Substitutions in a minibinder against a DUF86 domain-containing protein

The target is a DUF86 domain-containing protein from the Microgenomates group.

Target sequence: MLDRGMIDKRITKIQQELRYLEDFQDFTFDDVAKDYKTHHVVERIIEVVVGYAIDINQHLIVEQGKGNLPFDFKESFLLLEGLGIYPKEFAEKISKSVGLRNILVHGYTKLDEKKFYSSIKDCYRDYTQYCRYIIDYLKKTS

Starting binder: SESEEIALQLARAFERGEFIEDMLPFYPIDVLEEFIEAFERHGLTEEAEAARRALARARREAAQ

The two are predicted to dock like this:
């Protein structure tokens, strides 16, 4: 049985965090990469967003997938396509955010800085759409 | 070297059950080559293979 309260609370939190991330969309690549405080804020935002989405994914897979267990966090995003929540292209795109979250949490140097920060912009766009897909799915299953 | 330090940090993350292959696409080709050398020096075969897959993908993308 779906816990709609849990999902709604996490969607609300994701949307709140995305509003904070919006403030960084006009920052240059160097503004984010070279300012320790800005980097830390962006890291925290993305960690929360991806973490709460994983919680939602795992809940949906267990309750709607009839006992399938997620193997890893990336797979949790890919399996939602099989539930009809969003198309394959979106599943593949948003699943890459797990790698971004892991990079941010571990704080590694020598990254491809352009690829890293384009992924931050992609994350804002993709998680905005993710919330819409989840909300629409819950409406269809009410 | 700095690359060796990062490679060992990735290996420790792997021992904790983290899937490092998702992180490797964020490193440039020359760094991935350095990671592979470091993993091999330390006998970290699975990590070296993951880095080789990421390197092959990065090289295909650069050739397009």
């Amino acid at each position: 049985m779906l816990d709609r309260g849990m999902i709604d609370k996490r969607i609300t939190k994701i949307q709140q965090e995305l509003r904070y991330l919006e403030d960084f969309q006009d920052f240059t690549f160097d503004d984010v990469a070279k300012d320790y405080k800005t980097h830390h804020v962006v890291e925290r935002i993305i960690e929360v967003v991806v973490g709460y989405a994983i919680d939602i994914n795992q809940h949906l897979i267990v309750e709607q997938g009839k006992g399938n267990l997620p193997f890893d966090f990336k797979e949790s995003f890919l399996l939602l396509e099989g539930l009809g929540i969003y198309p394959k292209e979106f599943a593949e795109k948003i699943s890459k955010s797990v790698g971004l979250r892991n990079i941010l949490v571990h704080g590694y140097t020598k990254l491809d800085e352009k690829k890293f920060y384009s992924s931050i912009k992609d994350c804002y766009r993709d998680y905005t759409q993710y919330c819409r897909y989840i909300i629409d799915y819950l409406k269809k299953t009410s | 070297s700095e690359s060796e330090e990062i490679a060992l940090q990735l290996a420790r993350a792997f021992e904790r059950g983290e899937f490092i292959e998702d992180m490797l696409p964020f490193y440039p080709i020359d760094v991935l080559e350095e990671f592979i050398e470091a993993f091999e020096r330390h006998g970290l075969t699975e990590e070296a293979e993951a880095a080789r897959r990421a390197l092959a993908r990065a090289r295909r993308e650069a050739a397009q």

All structures and changes in binding described here come from computation, not experiment.

Step 1. Problem: The starting binder is the first working design. How does it fare with leucine in place of Glu2 and arginine in place of Gln9, both in helix 1? Solution: The pair comes out far behind in the prediction, with no reliable placement on the target. Leucine cannot make Glu2's side-chain hydrogen bonds, and the link to target Thr109 may matter. Gln9 has no steady contact to lose, but neither substitution can be blamed alone.

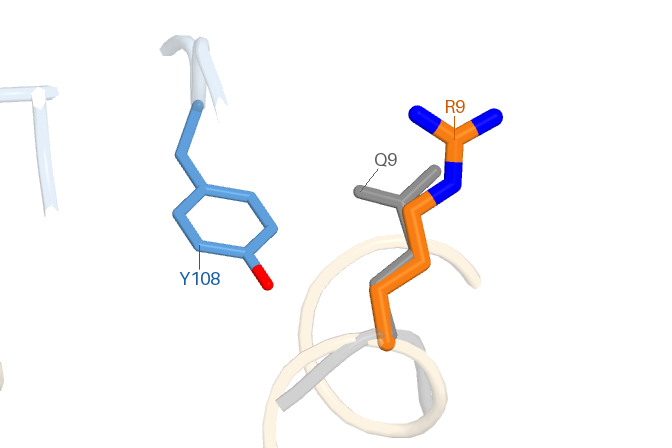
Arginine in place of Gln9, overlaid on the earlier pose near target Tyr108, with the old side chain gray, the new orange and target residues blue. Throughout, dashed lines are the polar contacts of just the one model drawn; the description keeps to bonds found in a majority of the models.

Step 2. Problem: What follows from isoleucine in place of Pro28, in a binder loop? Solution: The prediction puts it far behind, and its position is uncertain. Pro28 rests against target Asp112, and its ring probably holds the loop in a shape that isoleucine cannot enforce.

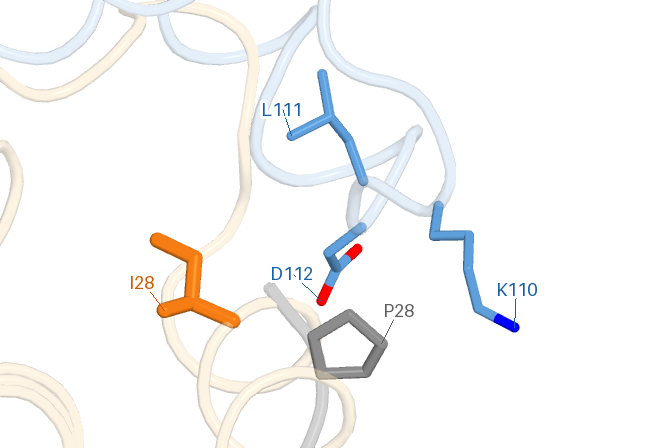
Isoleucine in place of Pro28, overlaid on the earlier pose near target Lys110, Leu111 and Asp112.

Step 3. Problem: In helix 2, what about methionine in place of Pro25 and arginine in place of Phe26? Solution: This variant comes out behind, without a dependable pose. Pro25's backbone hydrogen-bonds to target Lys115, while Phe26 lies against target Gly99, Leu100, Ile103, Phe116 and Ser119. That largely nonpolar patch probably suits a charge poorly, though methionine may contribute.

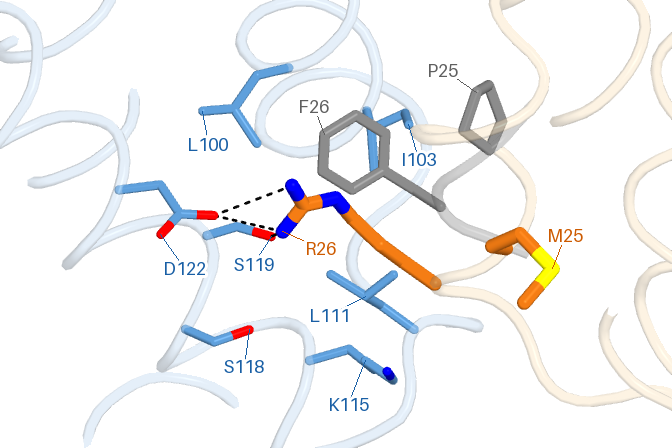
Methionine in place of Pro25 and arginine in place of Phe26, near target Leu100, Ile103 and Lys115.

Step 4. Problem: How does the binder do with lysine in place of Gln9, leucine in place of Phe26 and phenylalanine in place of Tyr27, in the loop after helix 2? Solution: The trio comes out ahead and becomes the working design. Lys9 reaches target His106 and Tyr108, hydrogen-bonding to the histidine's backbone. Leu26 touches fewer residues than phenylalanine but keeps target Ile103 and the backbone hydrogen bond with Asp112. Phe27 meets target Tyr108 as well as Lys110 and Leu111. The credit belongs to the set.

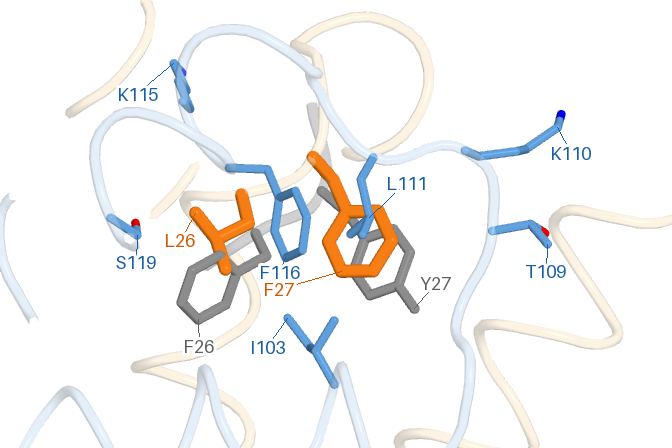
Leucine in place of Phe26 and phenylalanine in place of Tyr27, near target Ile103, Lys110 and Leu111.

Step 5. Problem: Consider leucine in place of Glu2, tyrosine in place of Lys9 and methionine in place of loop residue Glu18. What happens? Solution: They fall far behind, and no pose can be trusted. The substitutions remove Glu2, which bonds to target Thr109, and Lys9, which bonds to target His106. Those losses plausibly matter more than Glu18, which only grazes the target here.

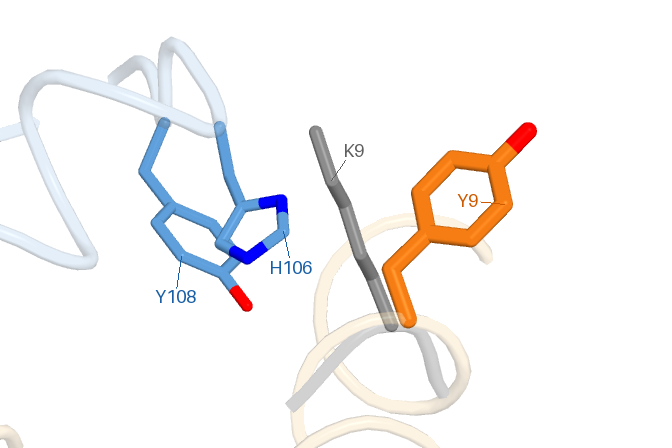
Tyrosine in place of Lys9, overlaid on the earlier pose near target His106 and Tyr108.

Step 6. Problem: Does arginine in place of Ala63, in helix 4, matter? Solution: It comes out behind in the prediction. Neither side chain touches the target steadily. Contacts shift around binder Asp22 and Met23, but offer no clear explanation.

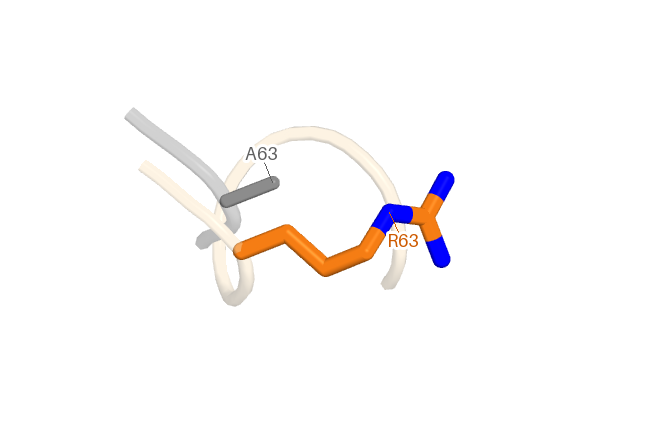
Arginine in place of Ala63, with no target residue close enough to draw.

Step 7. Problem: What comes of aspartate in place of Glu21 in helix 2, with phenylalanine in place of His42 in helix 3? Solution: The prediction places this pair ahead, and both are carried forward. Neither position has steady target contact before or after, and binder Asp22 loses packing against target Lys74. The contacts do not explain the gain; an effect on the binder's fold is possible.

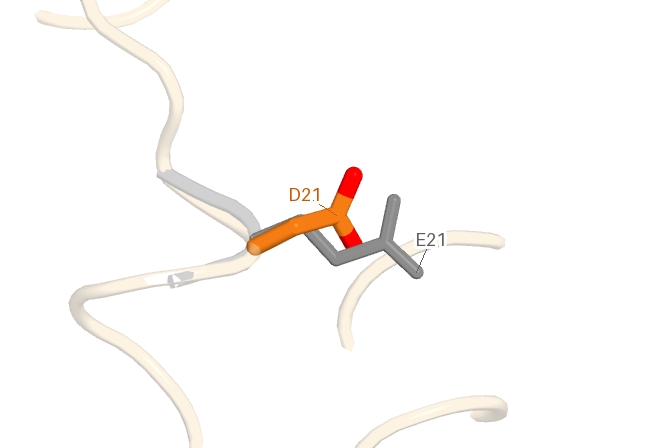
Aspartate in place of Glu21, with no target residue close enough to draw.

Step 8. Problem: What if the binder has tyrosine in place of Phe27, restoring the original residue? Solution: It comes out far behind. Tyrosine gains a hydrogen bond to the backbone of target Gly107 but loses contact with Tyr108. Binder Ser3 and Lys9 also lose their hydrogen bonds to target Lys110 and His106. Accommodating the hydroxyl seems to disturb helix 1's fit.

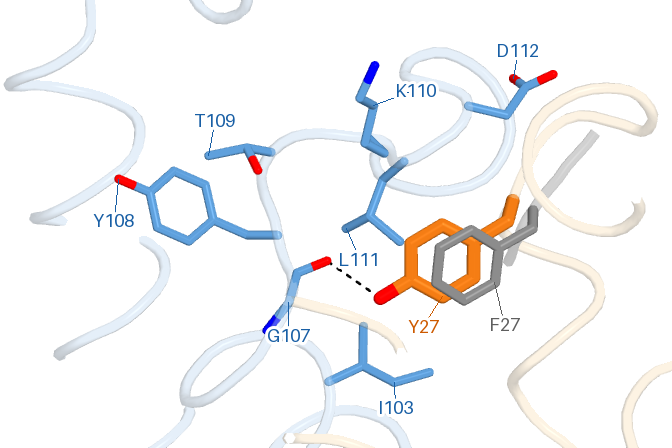
Tyrosine in place of Phe27, near target Gly107, Tyr108 and Lys110.

Step 9. Problem: How does arginine in place of Phe19, in the loop before helix 2, compare? Solution: Arginine comes out ahead and joins the working design. Like phenylalanine, it lies against target Asp72 and Lys74, but it adds a salt bridge to Asp72. That attraction apparently outweighs having Lys74's positive charge nearby.

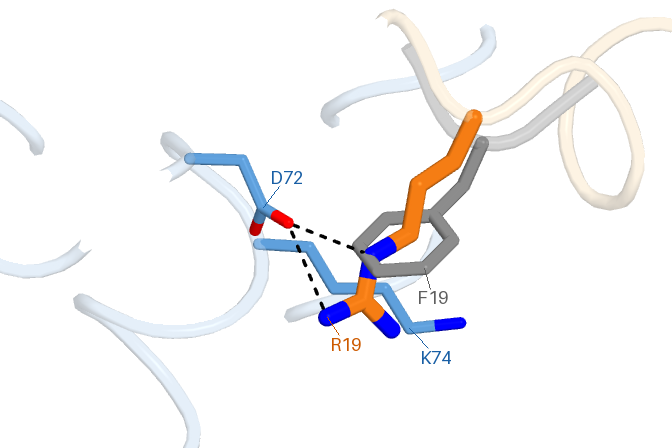
Arginine in place of Phe19, beside target Asp72 and Lys74.

Step 10. Problem: What does tyrosine in place of Lys9 do alone? Solution: The prediction leaves it far behind. The ring touches target Ile103 and His106, but lysine's hydrogen bond to the His106 backbone and its contact with Tyr108 disappear. Binder Glu18 also loses its bond to His106. A bulky ring probably fits here less well than a flexible chain.

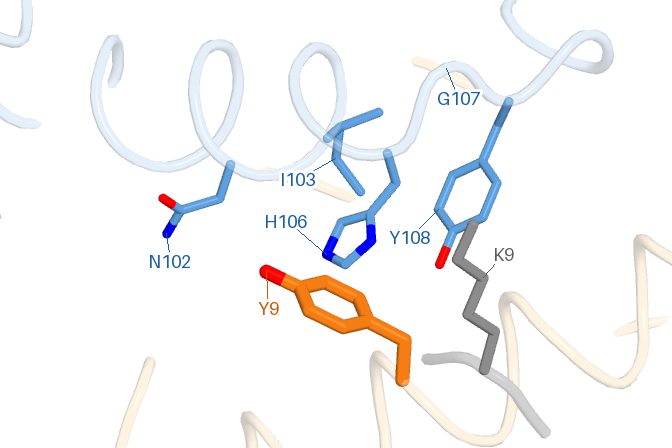
Tyrosine in place of Lys9, near target Ile103, His106 and Tyr108.

Step 11. Problem: What results from glutamine in place of Asp22, methionine in place of Leu26 and, in helix 3, tryptophan in place of Val31? Solution: The combination lands far behind, with no reliable pose. Glutamine cannot form Asp22's salt bridge with target Lys74. Methionine may fit target Leu100 and Ile103 less well, and tryptophan may crowd target Lys110, where valine rests. These effects cannot be separated.

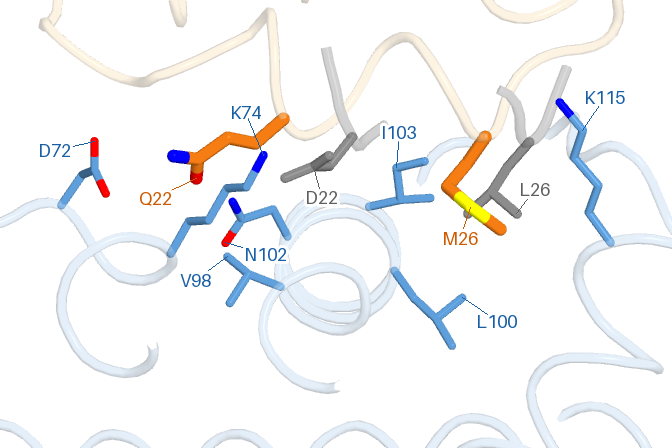
Glutamine in place of Asp22 and methionine in place of Leu26, near target Lys74, Leu100 and Ile103.

Step 12. Problem: How does glutamate in place of Asp22, in helix 2, fare? Solution: It comes out behind. Glutamate still touches target Lys74, but loses the salt bridge and the contact with target Lys96. With the charge unchanged, side-chain length appears to matter.

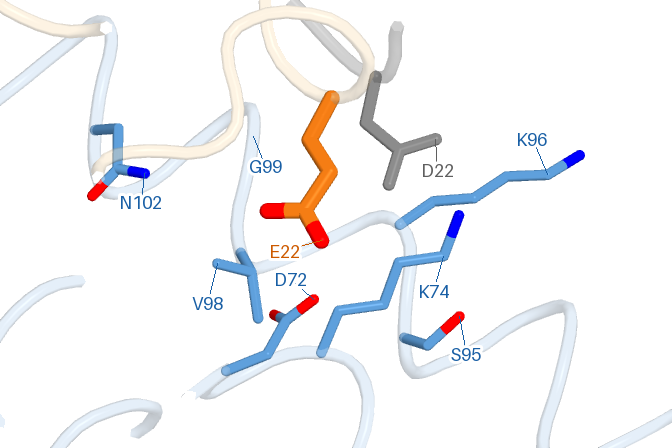
Glutamate in place of Asp22, near target Lys74 and Lys96.

Step 13. Problem: What is the effect of lysine in place of Arg16, in helix 1? Solution: The prediction is about level, so the working design stays. Arginine only brushes target His106 and lysine has no steady contact, suggesting little is at stake.

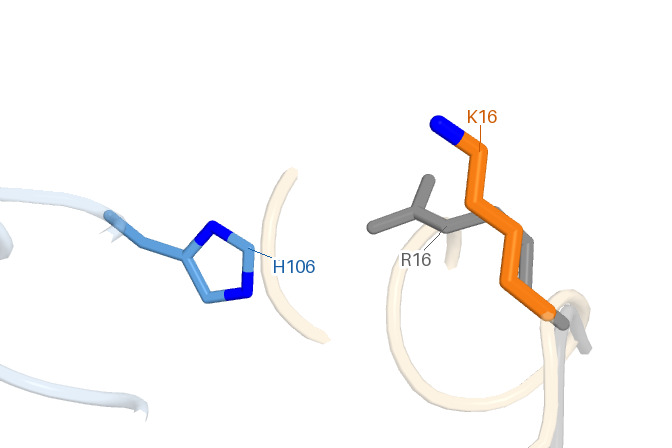
Lysine in place of Arg16, near target His106.

Step 14. Problem: And asparagine in place of Arg16? Solution: This draws roughly even and is not kept. Asparagine makes no steady contact, so the charge here seems dispensable. Binder Lys9 loses its hydrogen bond to target His106 without evident cost, a caution against resting any explanation on that bond alone.

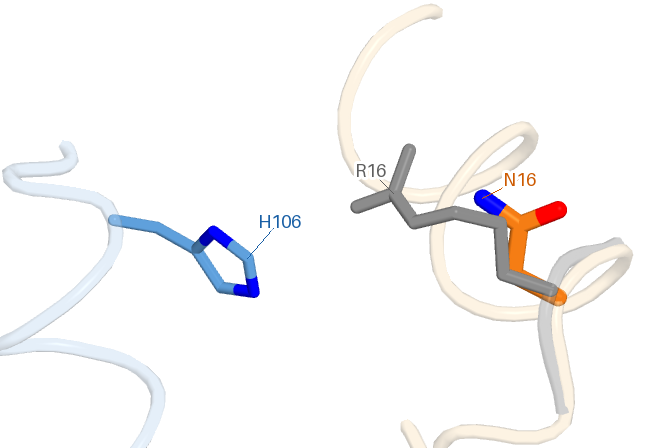
Asparagine in place of Arg16, near target His106.

Step 15. Problem: What about serine in place of Ala13 in helix 1, phenylalanine in place of Leu26 and leucine in place of Glu34 in helix 3? Solution: The result is essentially a tie, and the working design stands. Serine, like alanine, only grazes target Tyr108. Phe26 trades target Lys115 for Gly99 and Ser119, while Glu34's salt bridge to target Lys110 disappears. Binder Arg16 gains hydrogen bonds to target His106 and Tyr108, so gains and losses may cancel.

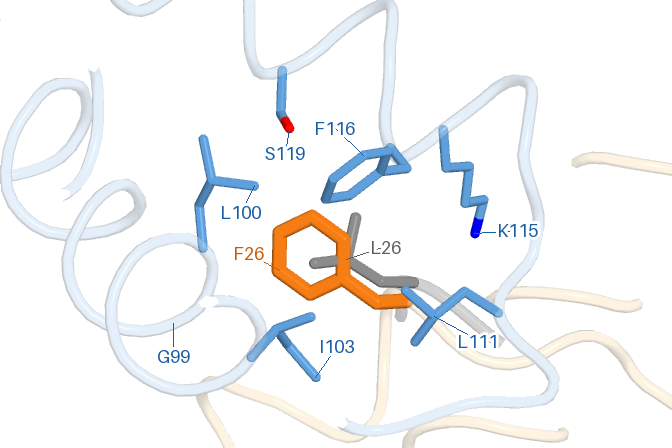
Phenylalanine in place of Leu26, near target Leu100, Ile103 and Ser119.

Step 16. Problem: How does tyrosine in place of Asp22 compare? Solution: It comes out far behind in the prediction. Tyrosine hydrogen-bonds to target Asp72 but gives up the Lys74 salt bridge and the Lys96 contact. As with glutamate, the likely lesson is that these target lysines prefer a short acidic partner.

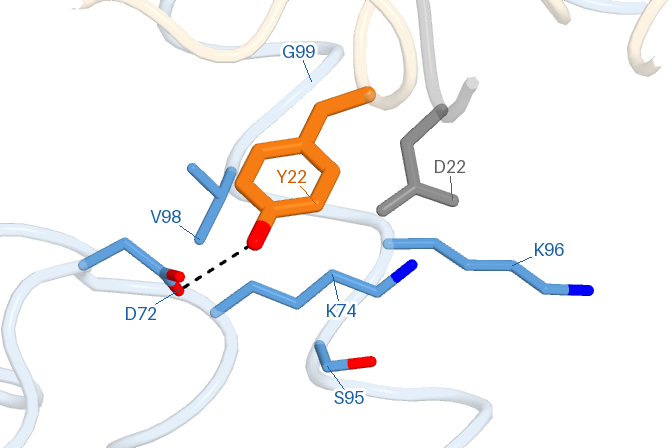
Tyrosine in place of Asp22, near target Asp72, Lys74 and Lys96.

Step 17. Problem: What happens with aspartate in place of Pro25, in helix 2? Solution: The variant comes out ahead and is the new working design. Proline's backbone hydrogen bond to target Lys115 is lost and aspartate scarcely reaches that lysine, but binder Glu61 now forms a salt bridge with it. The benefit may therefore be indirect.

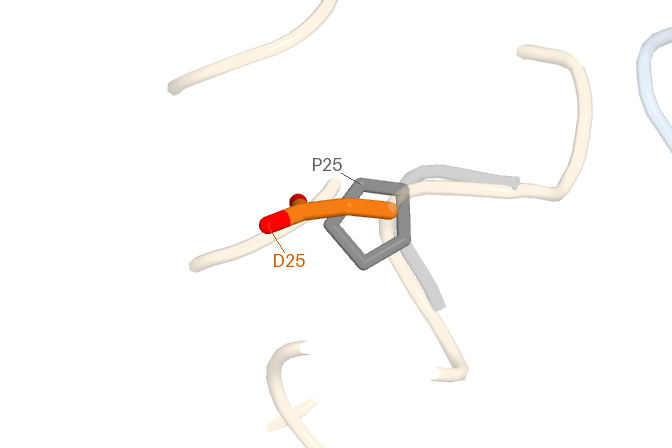
Aspartate in place of Pro25, with no target residue close enough to draw.

Step 18. Problem: How does the binder fare with valine in place of Ser3 in helix 1, glutamine in place of Glu18 and threonine in place of Leu26? Solution: The prediction has it far behind, its placement uncertain. Valine lacks Ser3's hydroxyl for bonding to target Lys110, and glutamine may alter Glu18's hydrogen bonds to target Asn102 and His106. Threonine offers less nonpolar surface to target Leu100 and Ile103. Any of these could contribute.

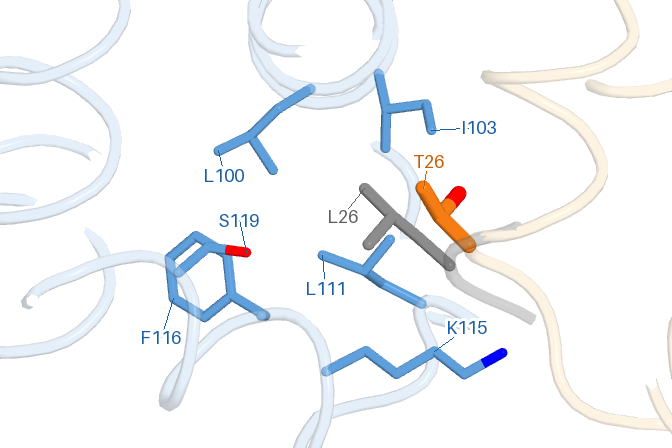
Threonine in place of Leu26, near target Leu100, Ile103 and Lys115.

Step 19. Problem: What follows from serine in place of Ile6 in helix 1, with glutamate in place of Arg19? Solution: The pair comes out behind. Serine loses most of isoleucine's contact with target Tyr108 and Lys110. Glutamate still touches target Lys74 but cannot form a salt bridge with acidic Asp72. Both losses plausibly count.

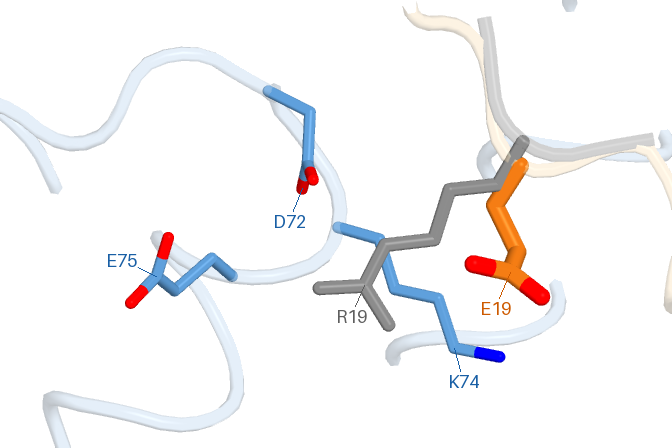
Glutamate in place of Arg19, near target Asp72, Lys74 and Glu75.

The best design overall carries the substitutions from steps 4, 7, 9 and 17. It comes out far ahead of the start in the prediction, with a confidently modelled interface.

Final binder: SESEEIALKLARAFERGERIDDMLDLFPIDVLEEFIEAFERFGLTEEAEAARRALARARREAAQ

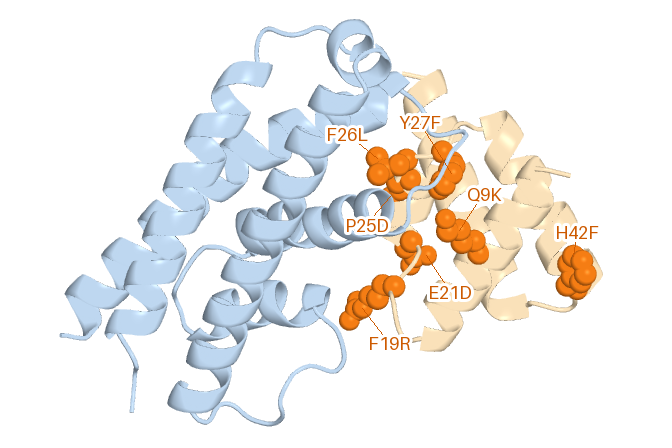
The final complex, with the target pale blue, the binder pale orange and side chains that differ from the start as orange spheres.

For this target, the predictions favor a nonpolar center: binder Met23, leucine or perhaps phenylalanine at 26, and Phe27, covering target Leu100, Ile103, Tyr108 and Leu111, with Pro28 beside them. Binder Ile6 and Leu10 add cover on Tyr108, and flexible Lys9 reaches target His106.

Around that center they favor matched charges and hydrogen bonds: binder Arg19 for target Asp72, Asp22 for Lys74, and Asp25, which may help Glu61 pair with Lys115. Binder Glu2, Ser3, Glu18 and Glu34 supply further polar contacts, though none is changed alone. Binder position 16 appears tolerant, while Asp21 and Phe42 are favored as a pair without steady target contact.

The predictions disfavor tyrosine at binder positions 9, 22 and 27, a longer acid at 22, isoleucine at 28 and arginine at 63. Charged or small polar side chains at 26 also look risky, though that evidence comes only from combined substitutions.